Biochemist: The target is a DUF6140 family protein from Bacteroidales, possibly just one domain of it: MALFKVSVIRSYRGPSVVIEPGMSVQVSQFQLIDPVCFNGGQSVQDAFMRIYGIDLKKAGLLNVAYLRSERIG

The starting antibody Fv is: VH: QVQLVESGPEMRKPGESLKISCKTSGYNFKFYFMAWVRQLPGKGLQWMGIINPEEGDTRYHPSVQGHVTMSTDSSLTTAYLQWSSLKASDTGIYYCARDYNTFSYYSALESWGQGTLVTVSS VL: DIQLTQSPDSLAVSLGERATINCKSSQSVYSSSYNMNLLAWYQHKSGQPPKLLFFWDNIRYSGVSDRFSGSGSGTDFTLTIDNLQAEDVALYYCQHGLTLPSNFGQGTKLEIK

Computed backbone of the complex, before any changes:
Amino acid sequence: MALFKVSVIRSYRGPSVVIEPGMSVQVSQFQLIDPVCFNGGQSVQDAFMRIYGIDLKKAGLLNVAYLRSERIG
Amino acid sequence: QVQLVESGPEMRKPGESLKISCKTSGYNFKFYFMAWVRQLPGKGLQWMGIINPEEGDTRYHPSVQGHVTMSTDSSLTTAYLQWSSLKASDTGIYYCARDYNTFSYYSALESWGQGTLVTVSS
Amino acid sequence: DIQLTQSPDSLAVSLGERATINCKSSQSVYSSSYNMNLLAWYQHKSGQPPKLLFFWDNIRYSGVSDRFSGSGSGTDFTLTIDNLQAEDVALYYCQHGLTLPSNFGQGTKLEIK
């Protein structure tokens, strides 16, 4: 089981969504595959919704241009 | 702060052995792949290979396969590049570089050592 | 193996003008897993280690000036430097990250005219 920190690396300011560097979530998975790309990024989507109330998929932000995953465990 | 500090310049004769080092700090050594990149006289950058410190797996460019060995020591957070028998054509600058991530094999080299000059001549 | 060919091999551009460097790959560097082209750009100044400028589909690395921009897709990629400054004199390299070996282009030397 690997633990990943998924962080915002680029600001976005939209009509209903704002993200900025410094925002992050943690997700666990067995696969050493980028959580942003694994299973459509669902774990990352769910974590940002839970922690920040942000729907990354709807905003078009669930991708590696805005999010960097780093293994921390 | 991520740092990669390579060992100093080396002078050797053809047929001699050499092991150069890349001491790292500021990150979890085992989670990031380490690449070696060289620049031979009058040439551009050449990717030599990559090592996964967690598993010890290595992949070499065909032009150096069987000629160099990459290794790591996780307790010292150090990567190594080694020749058992140097050739004059090995003269050049050797960089260690940490990959951007650890996901499968792909490369974008985020952090670089300062380079080790290796001179091999009679 | 994927080969990268840069053009031109060298160029000279006046201060304040635009420099354009091209990189062509022998086959696509597109990753369906990332839905991105896995191409990076580096700056290599004399006496210094190489420096990452861009990775993948034109993601600017932290601390890289907005005067630099990347573009392209498939097999054809471009690095553009606007408002050229003296500090931009360097060798520039593209590199792919799709497969191993992760080859570099042959390099492009940028000078002030």

Structural biologist: Every structure and binding outcome here is computed, not measured.

Biochemist: Numbering each chain sequentially, is predicted binding tighter or looser after VH p.Asn101Asp with VH p.Thr102Gln?

Structural biologist: Tighter. Neither original CDR-H3 residue holds a steady contact. Gln102 now lies against target Glu70 and Arg71 and hydrogen-bonds to the Arg71 backbone, while Asp101 sits near the like charge of target Asp34. The longer glutamine reaching that strand is the likelier benefit, but the two mutations are not separated. Both carry forward in the new incumbent.

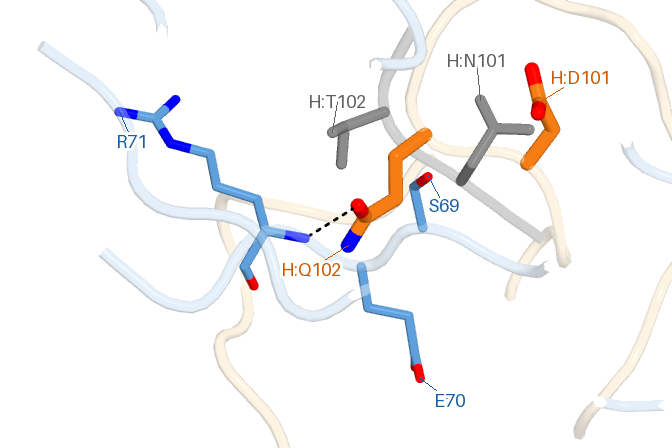
VH p.Thr102Gln and p.Asn101Asp near target Ser69, Glu70 and Arg71, with old side chains gray, new ones orange and target residues blue. In every panel, a dashed line is a polar contact in that particular model; the text follows the consensus of the predictions, so the two can differ.

Biochemist: With VH p.Asp99Asn, would you expect a stronger or weaker binder?

Structural biologist: Stronger, by the prediction, so it joins the incumbent. This CDR-H3 position has no steady target contact with either side chain, so contacts don't explain the gain. Removing a negative charge near the new Asp101 might settle the loop, but that is conjecture.

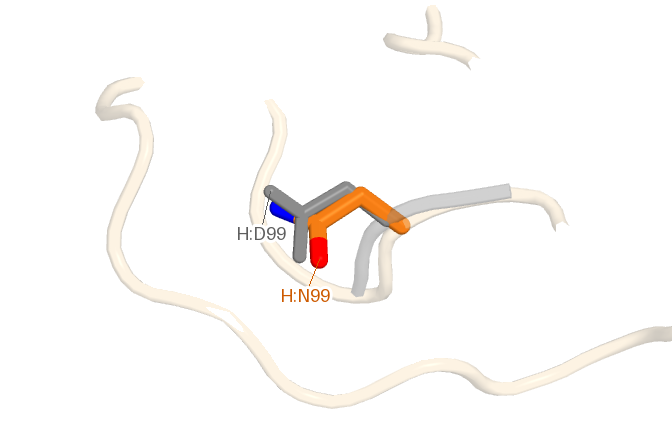
VH p.Asp99Asn, with no target residue close enough to draw.

Biochemist: Is the VH p.Tyr32Gln design predicted to bind worse than the incumbent?

Structural biologist: Yes, it is worse. Tyr32 in CDR-H1 hydrogen-bonds to target Glu70, whereas glutamine only grazes Glu70 and Arg68. Glutamine can donate hydrogen bonds too, but it probably lacks the reach and rigidity with which the ring presents its hydroxyl. Tyrosine stays.

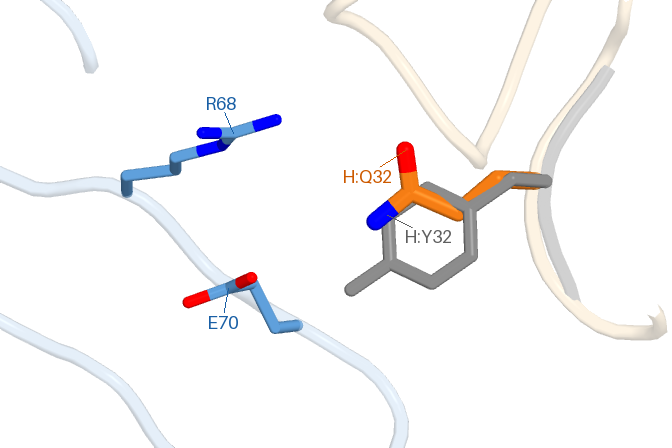
VH p.Tyr32Gln beside target Arg68 and Glu70.

Biochemist: Rate VH p.Tyr100Phe with VH p.Phe103Leu: does the pair help, hurt or make no difference?

Structural biologist: It hurts predicted binding badly. In the incumbent's CDR-H3, Tyr100 rests against target Arg68 and shares a backbone hydrogen bond with it, and Phe103 nestles among target Phe4, Ile33, Asp34, Pro35 and Ser69. The design loses a hydroxyl at one site and an aromatic ring at the other, and cannot be placed reliably on the target. This pair alone cannot tell us which loss matters.

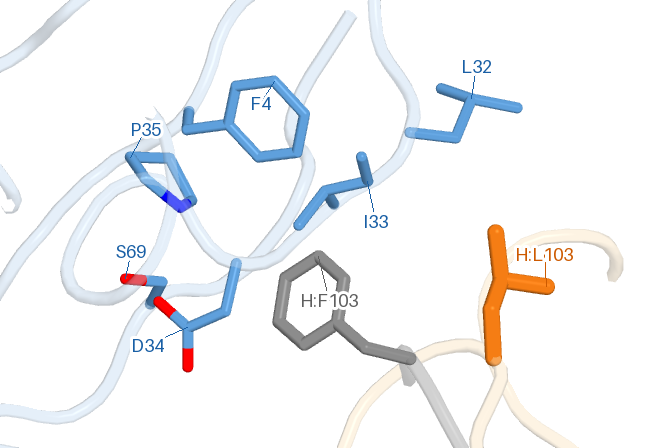
VH p.Phe103Leu, laid onto the earlier design's pose, among target Phe4, Leu32, Ile33, Asp34, Pro35 and Ser69.

Biochemist: Is VH p.Glu110Arg with VL p.Tyr34Asn harmful or helpful in the model?

Structural biologist: Very harmful, apparently. VH Glu110 in CDR-H3 forms a salt bridge with target Arg68, and VL Tyr34 in CDR-L1 leans on target Val64 in the incumbent. No trustworthy complex emerges for the design. Arginine would turn an attraction into a repulsion, and asparagine offers valine little nonpolar surface, so either could contribute. Neither is kept.

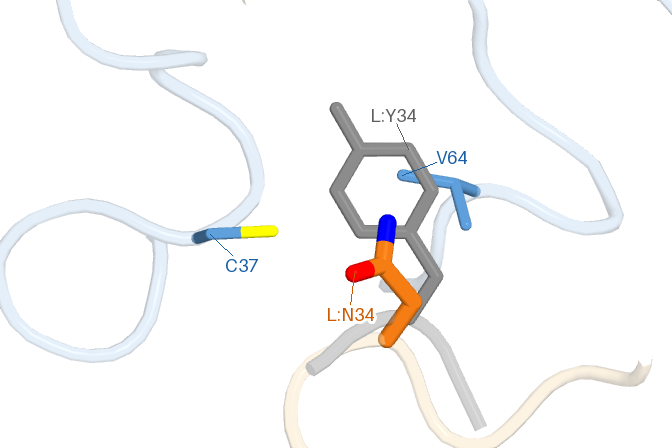
VL p.Tyr34Asn near target Cys37 and Val64.

Biochemist: Is predicted binding better after VL p.Leu100Thr, or not?

Structural biologist: Not better; about the same. Neither residue at this CDR-L3 position steadily touches the target, which fits a smaller, more polar side chain making little difference. The incumbent keeps leucine.

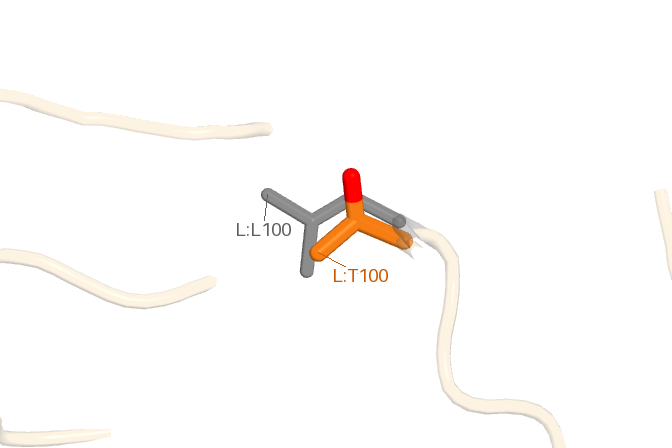
VL p.Leu100Thr, with no target residue within drawing range.

Biochemist: Tighter or looser after VL p.Tyr34Phe?

Structural biologist: Looser, the model says. Tyrosine's contact with target Val64 disappears, and phenylalanine finds no lasting replacement. A ring alone therefore seems insufficient. The hydroxyl may add reach or help position the side chain, though no hydrogen bond to the target is evident. Tyrosine remains.

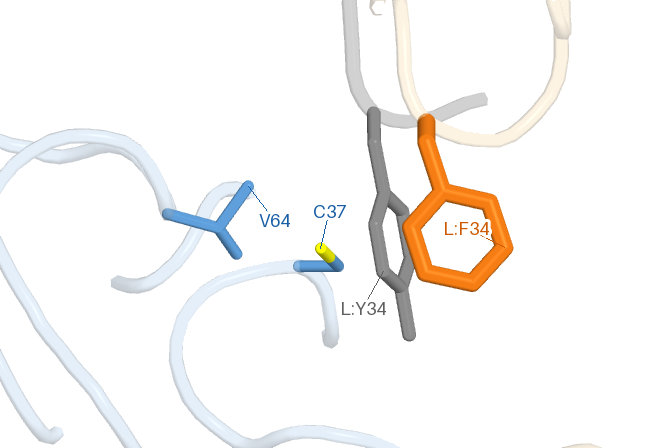
VL p.Tyr34Phe alongside target Cys37 and Val64.

Biochemist: Would VH p.Tyr100Ser make a stronger or weaker binder?

Structural biologist: A much weaker one in the prediction, and we leave it behind. Its placement on the target becomes uncertain. Serine could in principle retain the backbone hydrogen bond with target Arg68, but it cannot replace the broad face that tyrosine lays against that residue. I infer that the ring matters, for packing or for holding the loop in shape.

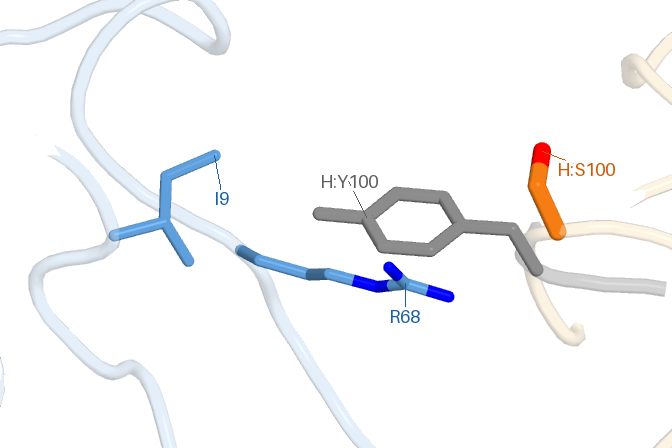
VH p.Tyr100Ser near target Ile9 and Arg68.

Biochemist: Is a design with VH p.Phe31Arg and VH p.Phe103His expected to bind worse than the incumbent?

Structural biologist: Yes, far worse. Phe31 in CDR-H1 normally covers target Arg71, Ile72 and Gly73, and Phe103 occupies the patch around target Phe4 and Pro35. Without them, the model finds no convincing binding arrangement. Arginine would bring positive charge toward Arg71, and histidine is smaller and more polar than phenylalanine. Both are plausible liabilities, but I can't divide the blame.

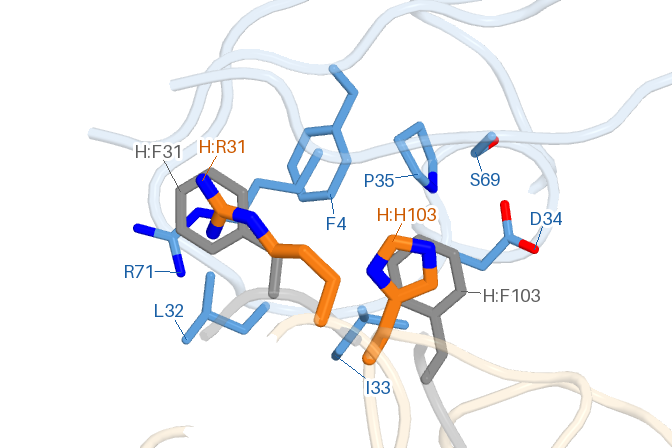
VH p.Phe103His and p.Phe31Arg with target Phe4, Leu32, Ile33, Asp34, Pro35, Ser69 and Arg71.

Biochemist: How do you rate VH p.Phe103Leu by itself: helps, hurts or neutral?

Structural biologist: It hurts, with a large predicted loss. Leucine still touches target Phe4, Ile33 and Asp34 and picks up Leu32, but it loses Pro35 and Ser69. Being hydrophobic is evidently not enough; the flat phenyl ring probably spans this patch in a way a branched side chain cannot. This mutation could account for the earlier loss with VH p.Tyr100Phe, whose own effect remains unknown.

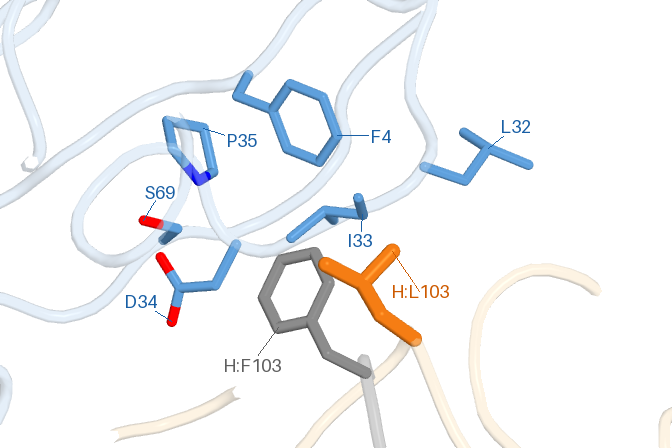
VH p.Phe103Leu amid target Phe4, Leu32, Ile33, Asp34, Pro35 and Ser69.

Biochemist: Is VH p.Arg98Phe harmful or helpful?

Structural biologist: Severely harmful to predicted binding, it appears. Arg98, at the base of CDR-H3, lies close to target Arg68, so removing it might look like relief from repulsion. Yet the design has no dependable docked structure, and the target contacts don't explain why. Arginine here often supports the loop's base in antibodies, or phenylalanine may simply fit poorly. Arg98 stays.

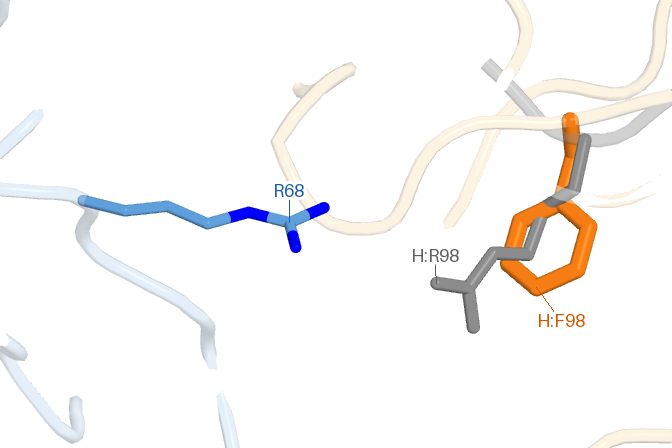
VH p.Arg98Phe, laid onto the earlier design's pose, beside target Arg68.

Biochemist: Is binding better after VH p.Phe31Ile with VL p.Asp57Lys, or not?

Structural biologist: Not. It's predicted to be far worse. VH Ile31 retains target Arg71 but no longer reaches Ile72 or Gly73. VL position 57, in CDR-L2, has no steady target contact before or after. The reduced coverage of the target's last strand is the visible suspect, although the charge reversal could act indirectly. Both are dropped.

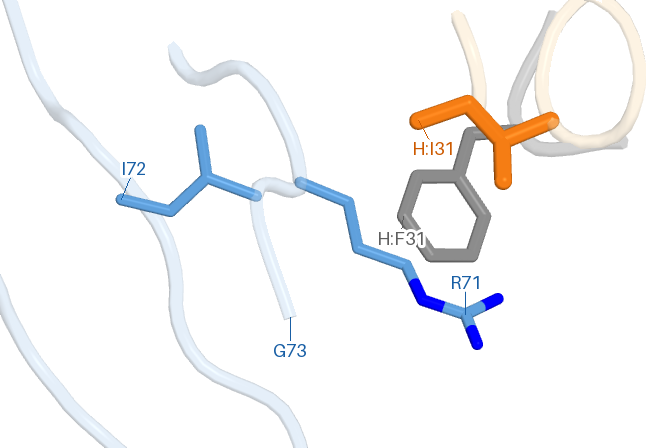
VH p.Phe31Ile next to target Arg71, Ile72 and Gly73.

Biochemist: Tighter or looser after VH p.Phe103Tyr?

Structural biologist: Much looser, as modelled. Tyrosine gives up phenylalanine's whole patch, instead contacting target Leu32 and Arg71 and hydrogen-bonding to Arg71. Meanwhile, VH Phe31 loses target Ile72 and Gly73, and VH Glu54 in CDR-H2 loses its salt bridge with Arg71. The hydroxyl seems to redirect the ring and unsettle neighbouring contacts, costing more than the new bond repays. Together with leucine, this suggests a site selective for both shape and nonpolar character, and phenylalanine stays.

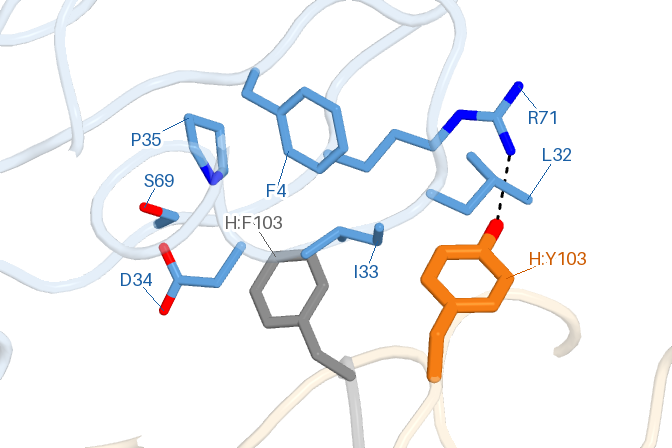
VH p.Phe103Tyr with target Phe4, Leu32, Ile33, Asp34, Pro35, Ser69 and Arg71.

Biochemist: Would you call VH p.Gln102Tyr with VL p.Trp56Tyr a stronger or weaker binder?

Structural biologist: Weaker, computationally. VH Tyr102 touches target Leu32 and Arg71 and hydrogen-bonds to Arg71, but glutamine's contact with Glu70 and its bond to the Arg71 backbone are gone. In CDR-L2, VL Tyr56 meets target Val64, where the incumbent's tryptophan has no steady contact. Losing glutamine's hold on the strand may outweigh those additions, though neither mutation is isolated. The incumbent stands.

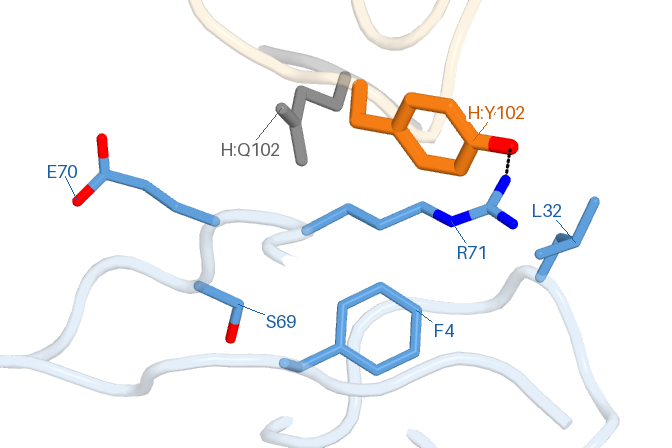
VH p.Gln102Tyr near target Phe4, Leu32, Ser69, Glu70 and Arg71.

Biochemist: Is the VH p.Tyr106Ser design predicted to be worse than the incumbent?

Structural biologist: No, it is better, and it becomes the incumbent. Neither side chain makes a steady target contact, so the reason isn't visible at the interface. Shedding a bulky ring might let CDR-H3 settle more comfortably.

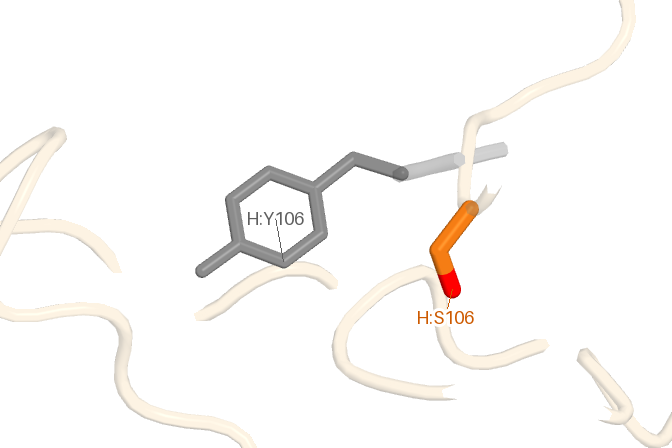
VH p.Tyr106Ser, with no target residue near enough to show.

Biochemist: Which design comes out best overall?

Structural biologist: That one, combining VH p.Asp99Asn, p.Asn101Asp, p.Thr102Gln and p.Tyr106Ser with an unchanged VL. It is predicted to bind far better than the starting Fv, with a confidently modelled interface. Its sequence is: VH: QVQLVESGPEMRKPGESLKISCKTSGYNFKFYFMAWVRQLPGKGLQWMGIINPEEGDTRYHPSVQGHVTMSTDSSLTTAYLQWSSLKASDTGIYYCARNYDQFSYSSALESWGQGTLVTVSS VL: DIQLTQSPDSLAVSLGERATINCKSSQSVYSSSYNMNLLAWYQHKSGQPPKLLFFWDNIRYSGVSDRFSGSGSGTDFTLTIDNLQAEDVALYYCQHGLTLPSNFGQGTKLEIK

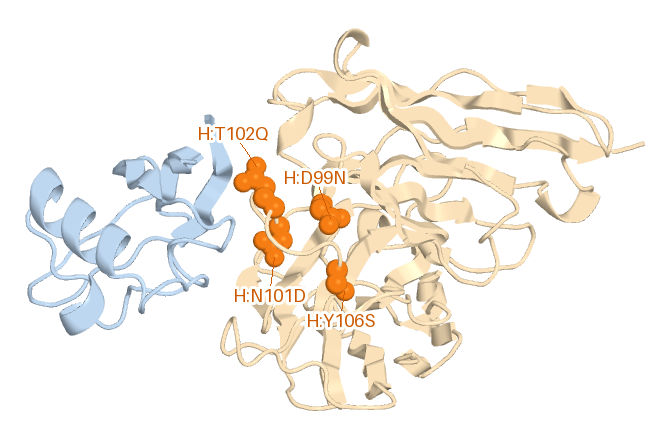
The whole final complex, with the target pale blue, the binder pale orange and side chains that differ from the start as orange spheres.

Biochemist: So what does this target want from a binder?

Structural biologist: The predictions favor a close fit along the target strand from Arg68 to Gly73. On VH, that means aromatic Tyr100 and acidic Glu110 at Arg68, the Tyr32 hydroxyl at Glu70, and Gln102 bonding to the Arg71 backbone. Acidic Glu54 pairs with Arg71, and Phe31 covers the strand's end. The evidence for Glu110, Gln102 and Phe31 comes from paired mutations, and Glu54 is never varied.

Beside that strand, they favor phenylalanine at VH 103, against target Phe4, Ser69 and the Leu32 to Pro35 loop. VL supplies a largely nonpolar rim: Tyr34, preferred over phenylalanine, ends up against target Cys37, while Met36, Trp56 and Ile59 cover target Val64 and Ala65.

They argue against shrinking VH Tyr100 or Phe103, adding a hydroxyl to Phe103, or swapping VH Arg98 for phenylalanine to remove an apparent charge clash. Away from direct contact, they favor neutral asparagine at VH 99 and small serine at VH 106, so the CDR-H3 residues around those touching the target deserve attention too.